The target was a DUF2442 domain-containing protein from Francisellaceae. Its binding site spanned strands, helices and loops, and the binder was an antibody Fv.

Target sequence: MYWDIKKVNYKQHLKLEVEFVDGLKGDVCFAIDNLRGVFEPLKNTAEFKKFFIGNGHTIVWDCGVDVAPDRLHKDIKNKGVCIL

Starting design: VH: EVQLQESGPSLVKPSQTLSLTCSVTGDSIDVDESSWIRKFPGNKLEYMGYIEFDGETLYHPSLKSRISITRDTSKNQYYLQLNSVTTEDTATYYCARDELLYWGQGTSVTVSS VL: DIVLTQSPATLSVTPGDSVSLSCRASQSVSLELHWYQQKSHESPRLLIKYASMSMSGIPSRFSGSGSGTDFTLSINSVETEDFGMYFCQQDKDIPATFGGGTKLEIK

The site offered a nonpolar patch (Cys29, Ala31, Val81, Ile83), the charged residues Lys15 and Asp27, a loop at His13, and a largely helical stretch from Lys43 to Lys49. Binder residues are marked heavy or light and numbered sequentially along each chain; unmarked residues belong to the target. All structures and outcomes were computed by prediction rather than measured.

The first design made the swap heavy E99Q in CDR-H3, where the glutamate only grazed His13 and Leu14. In this variant, the binder's predicted hold on the target was stronger, and it became the running best. The glutamine hydrogen-bonded to the His13 backbone, perhaps because an amide can donate a hydrogen bond where a carboxylate cannot.

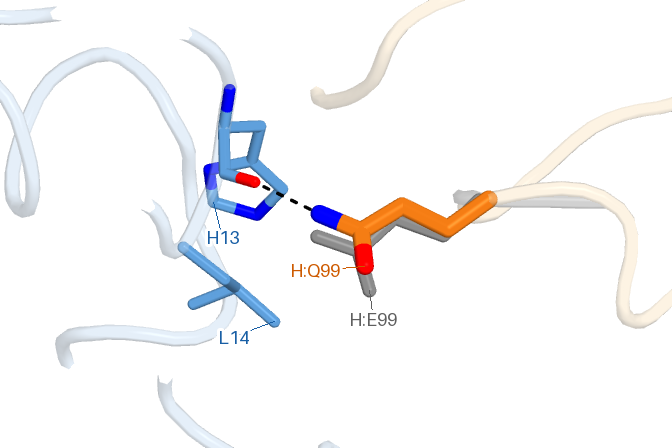
Heavy E99Q is shown with the old side chain in gray, the new one in orange, and target His13 and Leu14 in blue. Only one of the repeated predictions is pictured each time, with dashes for its possible hydrogen bonds; the text goes by what most predictions agree on, which may be fewer bonds.

Light D91S, in CDR-L3, replaced an aspartate that held Lys15 through a salt bridge and a backbone hydrogen bond. The prediction flagged a possible affinity loss, and the swap was dropped. Only the backbone bond survived, suggesting that the charge had been useful.

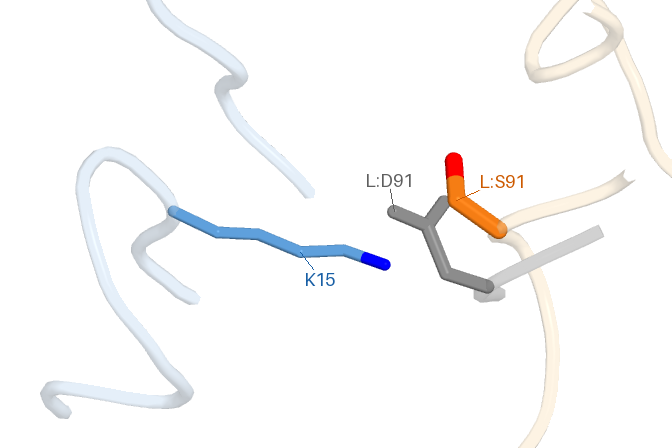
Light D91S is shown with target Lys15.

The next design paired light M55H with light K92Y. The methionine had brushed Asp33, and the lysine's backbone had bonded to Lys11. With both introduced, binding was expected to weaken, and neither was kept. The binder could not be placed reliably, so no contacts explained the loss.

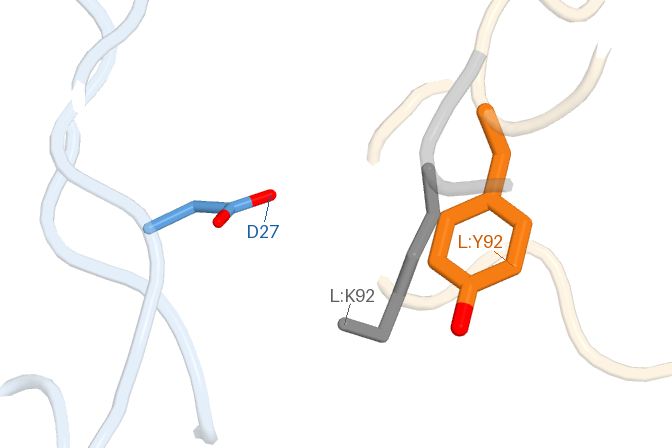
Light K92Y is shown with target Asp27.

Light E32D and Y50W shortened a glutamate that salt-bridged Lys15 and enlarged a tyrosine that lay against Cys29, Ala31 and Ile83. The modelled hold was far weaker, and the pair was discarded. No dependable pose emerged, leaving lost reach and excess bulk as untested explanations.

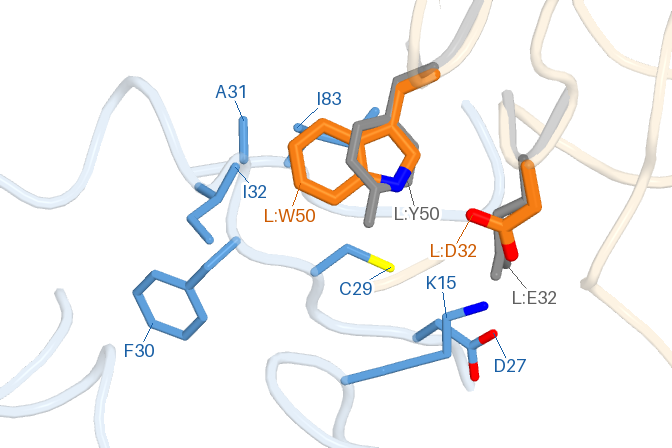
Light Y50W and E32D are overlaid on the earlier pose, near target Lys15, Asp27, Cys29, Ala31 and Ile83.

Light Y50S shrank the same CDR-L2 tyrosine, while light S56T replaced a serine whose backbone bonded to Asp33. A large affinity loss was predicted, and the running best stood. The binding geometry was again uncertain. Both designs lacking the tyrosine fared badly, hinting that its ring suited the nonpolar patch, though neither changed it alone.

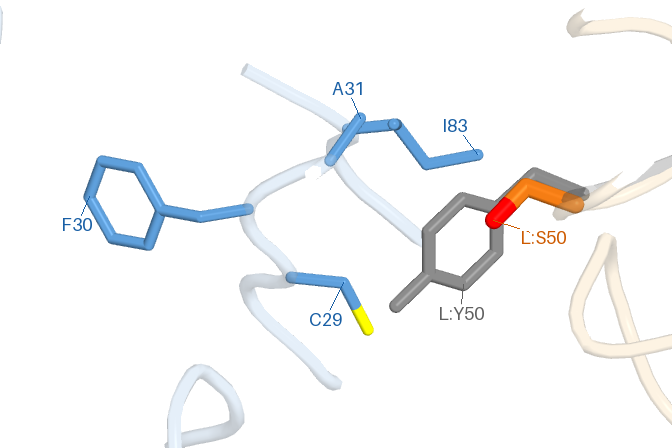
Light Y50S is overlaid on the earlier pose, near target Cys29, Phe30, Ala31 and Ile83.

Heavy V31N came with light E32Q. The valine had bonded to Thr45 through its backbone, and the glutamate, while pairing with Lys15, sat close to the like-charged Asp27. With these swaps, binding was predicted to improve, and both were carried forward. The asparagine added a hydrogen bond to Asn44, and the glutamine bonded to both Lys15 and Asp27. Relief of repulsion was a plausible reason, but either swap could have contributed.

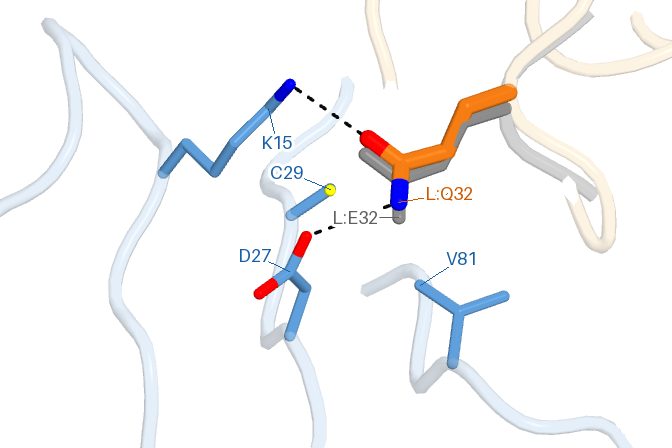
Light E32Q is shown with target Lys15, Asp27, Cys29 and Val81.

Light S30T altered a CDR-L1 serine resting on Val81. The computed hold was stronger, making this the running best. Threonine touched Gly80 as well as Val81, so its extra methyl group probably improved the fit.

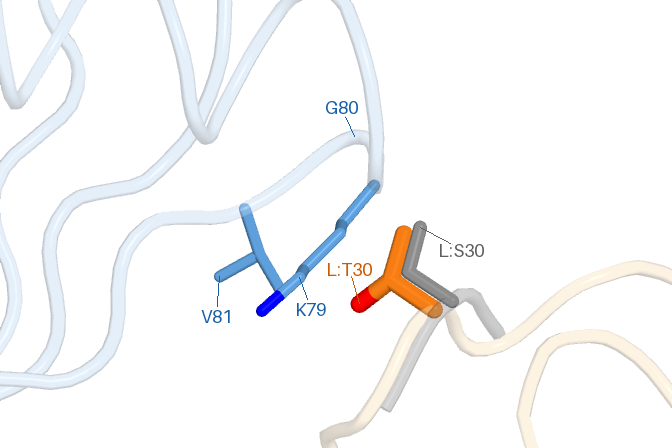
Light S30T is shown with target Lys79, Gly80 and Val81.

Light L31K and D91S replaced a leucine lying against Val81 and Ile83 and the aspartate, which now held Lys15 only through its backbone. The prediction flagged a large affinity loss, and both were rejected. The lysine kept Ile83 but lost Val81, while the serine kept the backbone bond. A charge may have suited the nonpolar patch poorly, although light D91S had already been unfavorable alone.

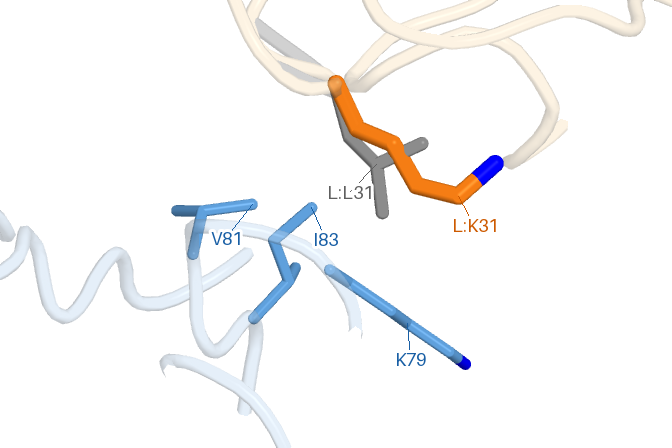
Light L31K is shown with target Lys79, Val81 and Ile83.

Heavy D54L, in CDR-H2, removed an aspartate that formed a salt bridge with Lys49. With leucine introduced, binding was expected to weaken, so the aspartate stayed. The leucine leaned against Lys49, and heavy Glu52 lost contact with Tyr10. Here the new packing apparently did not repay the lost interactions.

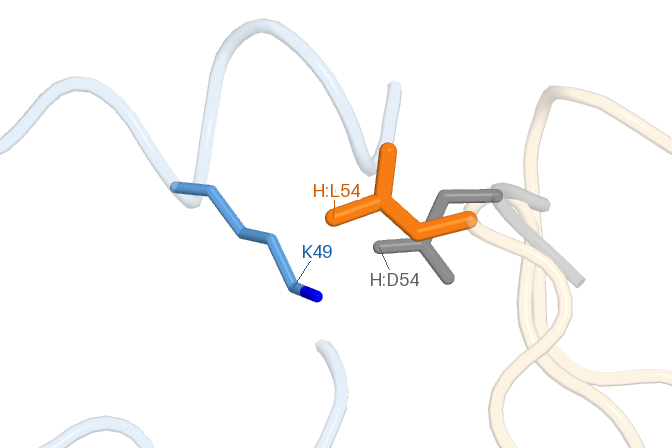
Heavy D54L is shown with target Lys49.

Light D91Q revisited the aspartate whose backbone bonded to Lys15. The variant's predicted hold was weaker, and it was set aside. Glutamine kept that bond and added one to Gln12, so the contacts did not explain the result. Like serine, however, it removed a negative charge near Lys15, which may have mattered even without a direct salt bridge.

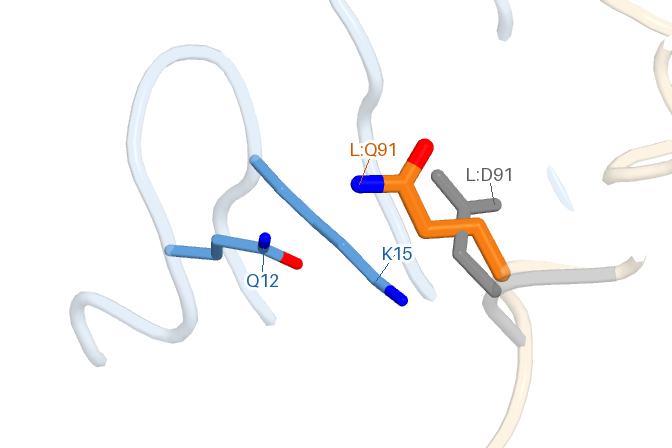
Light D91Q is shown with target Gln12 and Lys15.

Heavy E52L replaced a CDR-H2 glutamate that hydrogen-bonded to Tyr10 and paired with Lys49. A possible affinity loss was predicted, and the running best stood. Leucine only skimmed Tyr10 and Thr45, while heavy Glu56 took over the salt bridge. A bulky nonpolar group may have fitted these polar surroundings poorly.

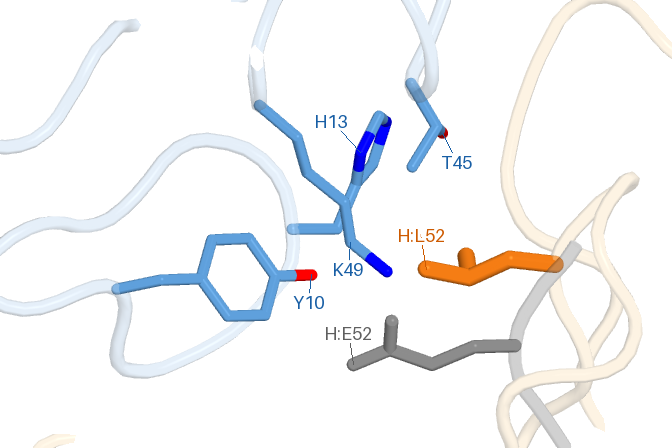
Heavy E52L is shown with target Tyr10, His13, Thr45 and Lys49.

Heavy D32G removed a CDR-H1 side chain that lay against His13. With glycine there, binding was predicted to improve, and the swap was kept. Its backbone bonded to Thr45, and heavy Asn31 rearranged its contacts to reach the Lys43 backbone. Glycine's small size and flexibility probably let the loop settle against this stretch.

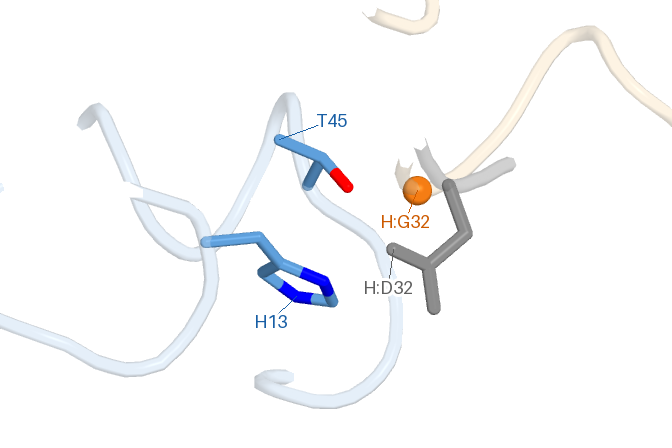
Heavy D32G is shown with target His13 and Thr45.

Heavy G32E and light L31I changed that Thr45-bonded glycine and a leucine now touching Lys79 and Val81. The modelled hold was far weaker, and neither was retained. The glutamate made only glancing contacts, heavy Asn31 lost its bonds to the target backbone, and the isoleucine lay on Val81 and Ile83. This fitted a preference for glycine in the heavy loop, though the isoleucine could have shared the blame.

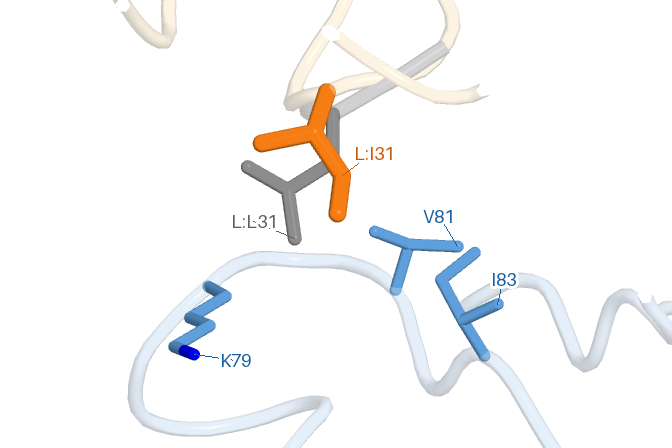
Light L31I is shown with target Lys79, Val81 and Ile83.

Heavy E52S shortened the glutamate that bonded to and rested on Tyr10. The prediction suggested little change in affinity, and the running best remained. Serine made no lasting target contact. The Tyr10 interaction thus seemed dispensable, and leucine's earlier penalty may have reflected its own poor fit or the different background.

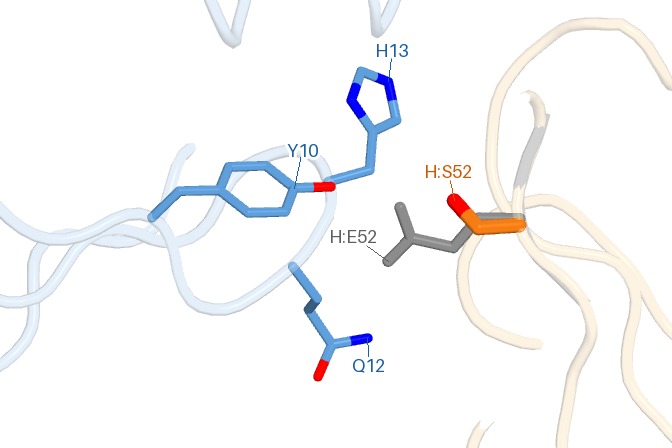
Heavy E52S is shown with target Tyr10, Gln12 and His13.

Heavy F53L was combined with light Q32L. The phenylalanine had covered Thr45, Ala46 and Lys49, and the glutamine had bonded to Lys15 and Asp27. With both introduced, binding was expected to weaken greatly, and the design was dropped. Heavy Leu53 no longer reached Lys49, and light Leu32 touched only Cys29. Reduced packing, lost hydrogen bonds or both could have been responsible.

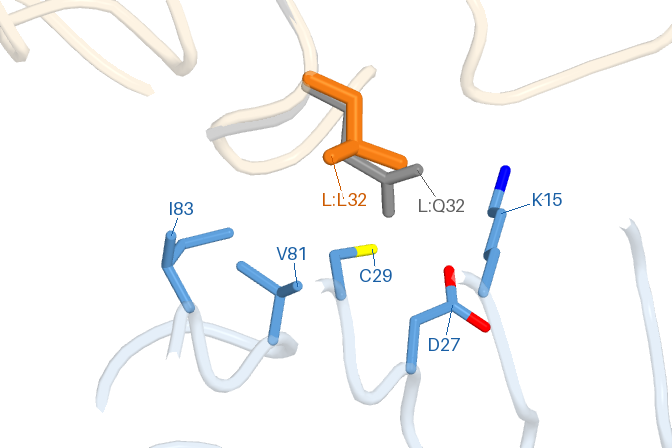
Light Q32L is shown with target Lys15, Asp27, Cys29, Val81 and Ile83.

Heavy D98L changed a CDR-H3 aspartate that scarcely reached Ile32. The computed hold was about the same, and the swap was not adopted. Leucine's contact was equally faint, so it probably buried too little surface to matter.

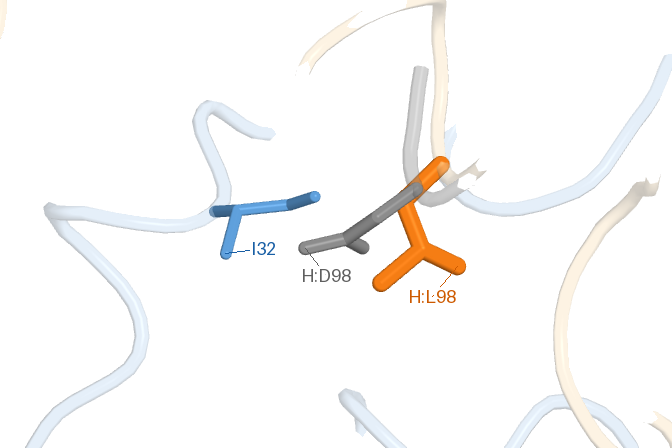
Heavy D98L is shown with target Ile32.

Heavy D54L was then tried with light M55V, replacing the aspartate paired with Lys49 and the methionine that brushed Asp33. The prediction flagged a possible affinity gain, and both entered the running best. The leucine now spread across Thr45, Ala46 and Lys49, while the valine made no persistent contact. Since heavy D54L alone had been unfavorable, the difference may have come from the valine or from the intervening heavy D32G; no design separated these possibilities.

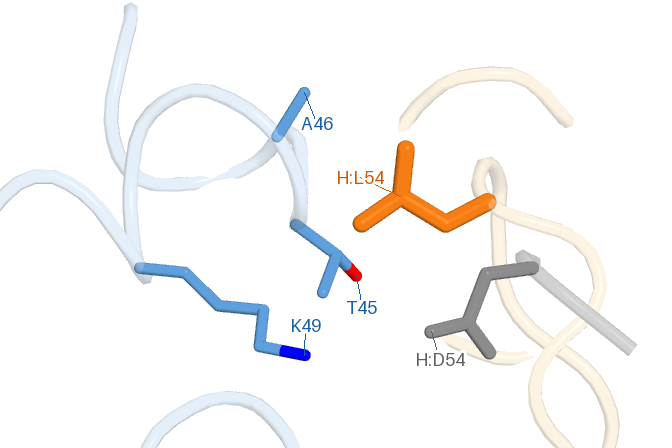
Heavy D54L is shown with target Thr45, Ala46 and Lys49.

This design was the best overall, with a confidently modelled interface and far better predicted binding than the start. It carried heavy V31N, D32G, D54L and E99Q, and light S30T, E32Q and M55V.

Final design: VH: EVQLQESGPSLVKPSQTLSLTCSVTGDSIDNGESSWIRKFPGNKLEYMGYIEFLGETLYHPSLKSRISITRDTSKNQYYLQLNSVTTEDTATYYCARDQLLYWGQGTSVTVSS VL: DIVLTQSPATLSVTPGDSVSLSCRASQSVTLQLHWYQQKSHESPRLLIKYASMSVSGIPSRFSGSGSGTDFTLSINSVETEDFGMYFCQQDKDIPATFGGGTKLEIK

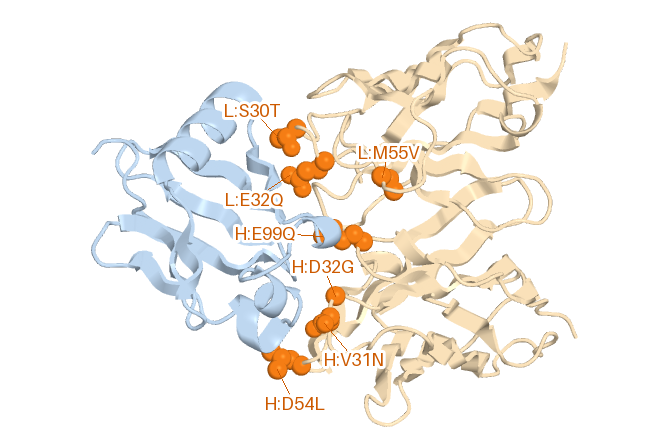
The whole final complex is shown with the target in pale blue, the binder in pale orange, and side chains that differ from the start as orange spheres.

On the light chain, the predictions favored covering the nonpolar patch with threonine at 30, leucine at 31 and tyrosine at 50. They also favored a neutral amide at light 32, able to bond to both Lys15 and Asp27, and an aspartate at light 91 near Lys15. On the heavy chain, they favored glutamine at 99 to bond to the target backbone, and asparagine at 31 with glycine at 32 to fit against Lys43. Heavy Phe53 and Leu54 supplied packing around Ala46, though that leucine was favored only in combination.

The changes to avoid were neutralizing light Asp91 and placing leucine at heavy 52. On the less direct evidence of paired swaps, the predictions also disfavored replacing light Tyr50 or Leu31, shrinking heavy Phe53, making light 32 nonpolar, and returning an acid to heavy 32.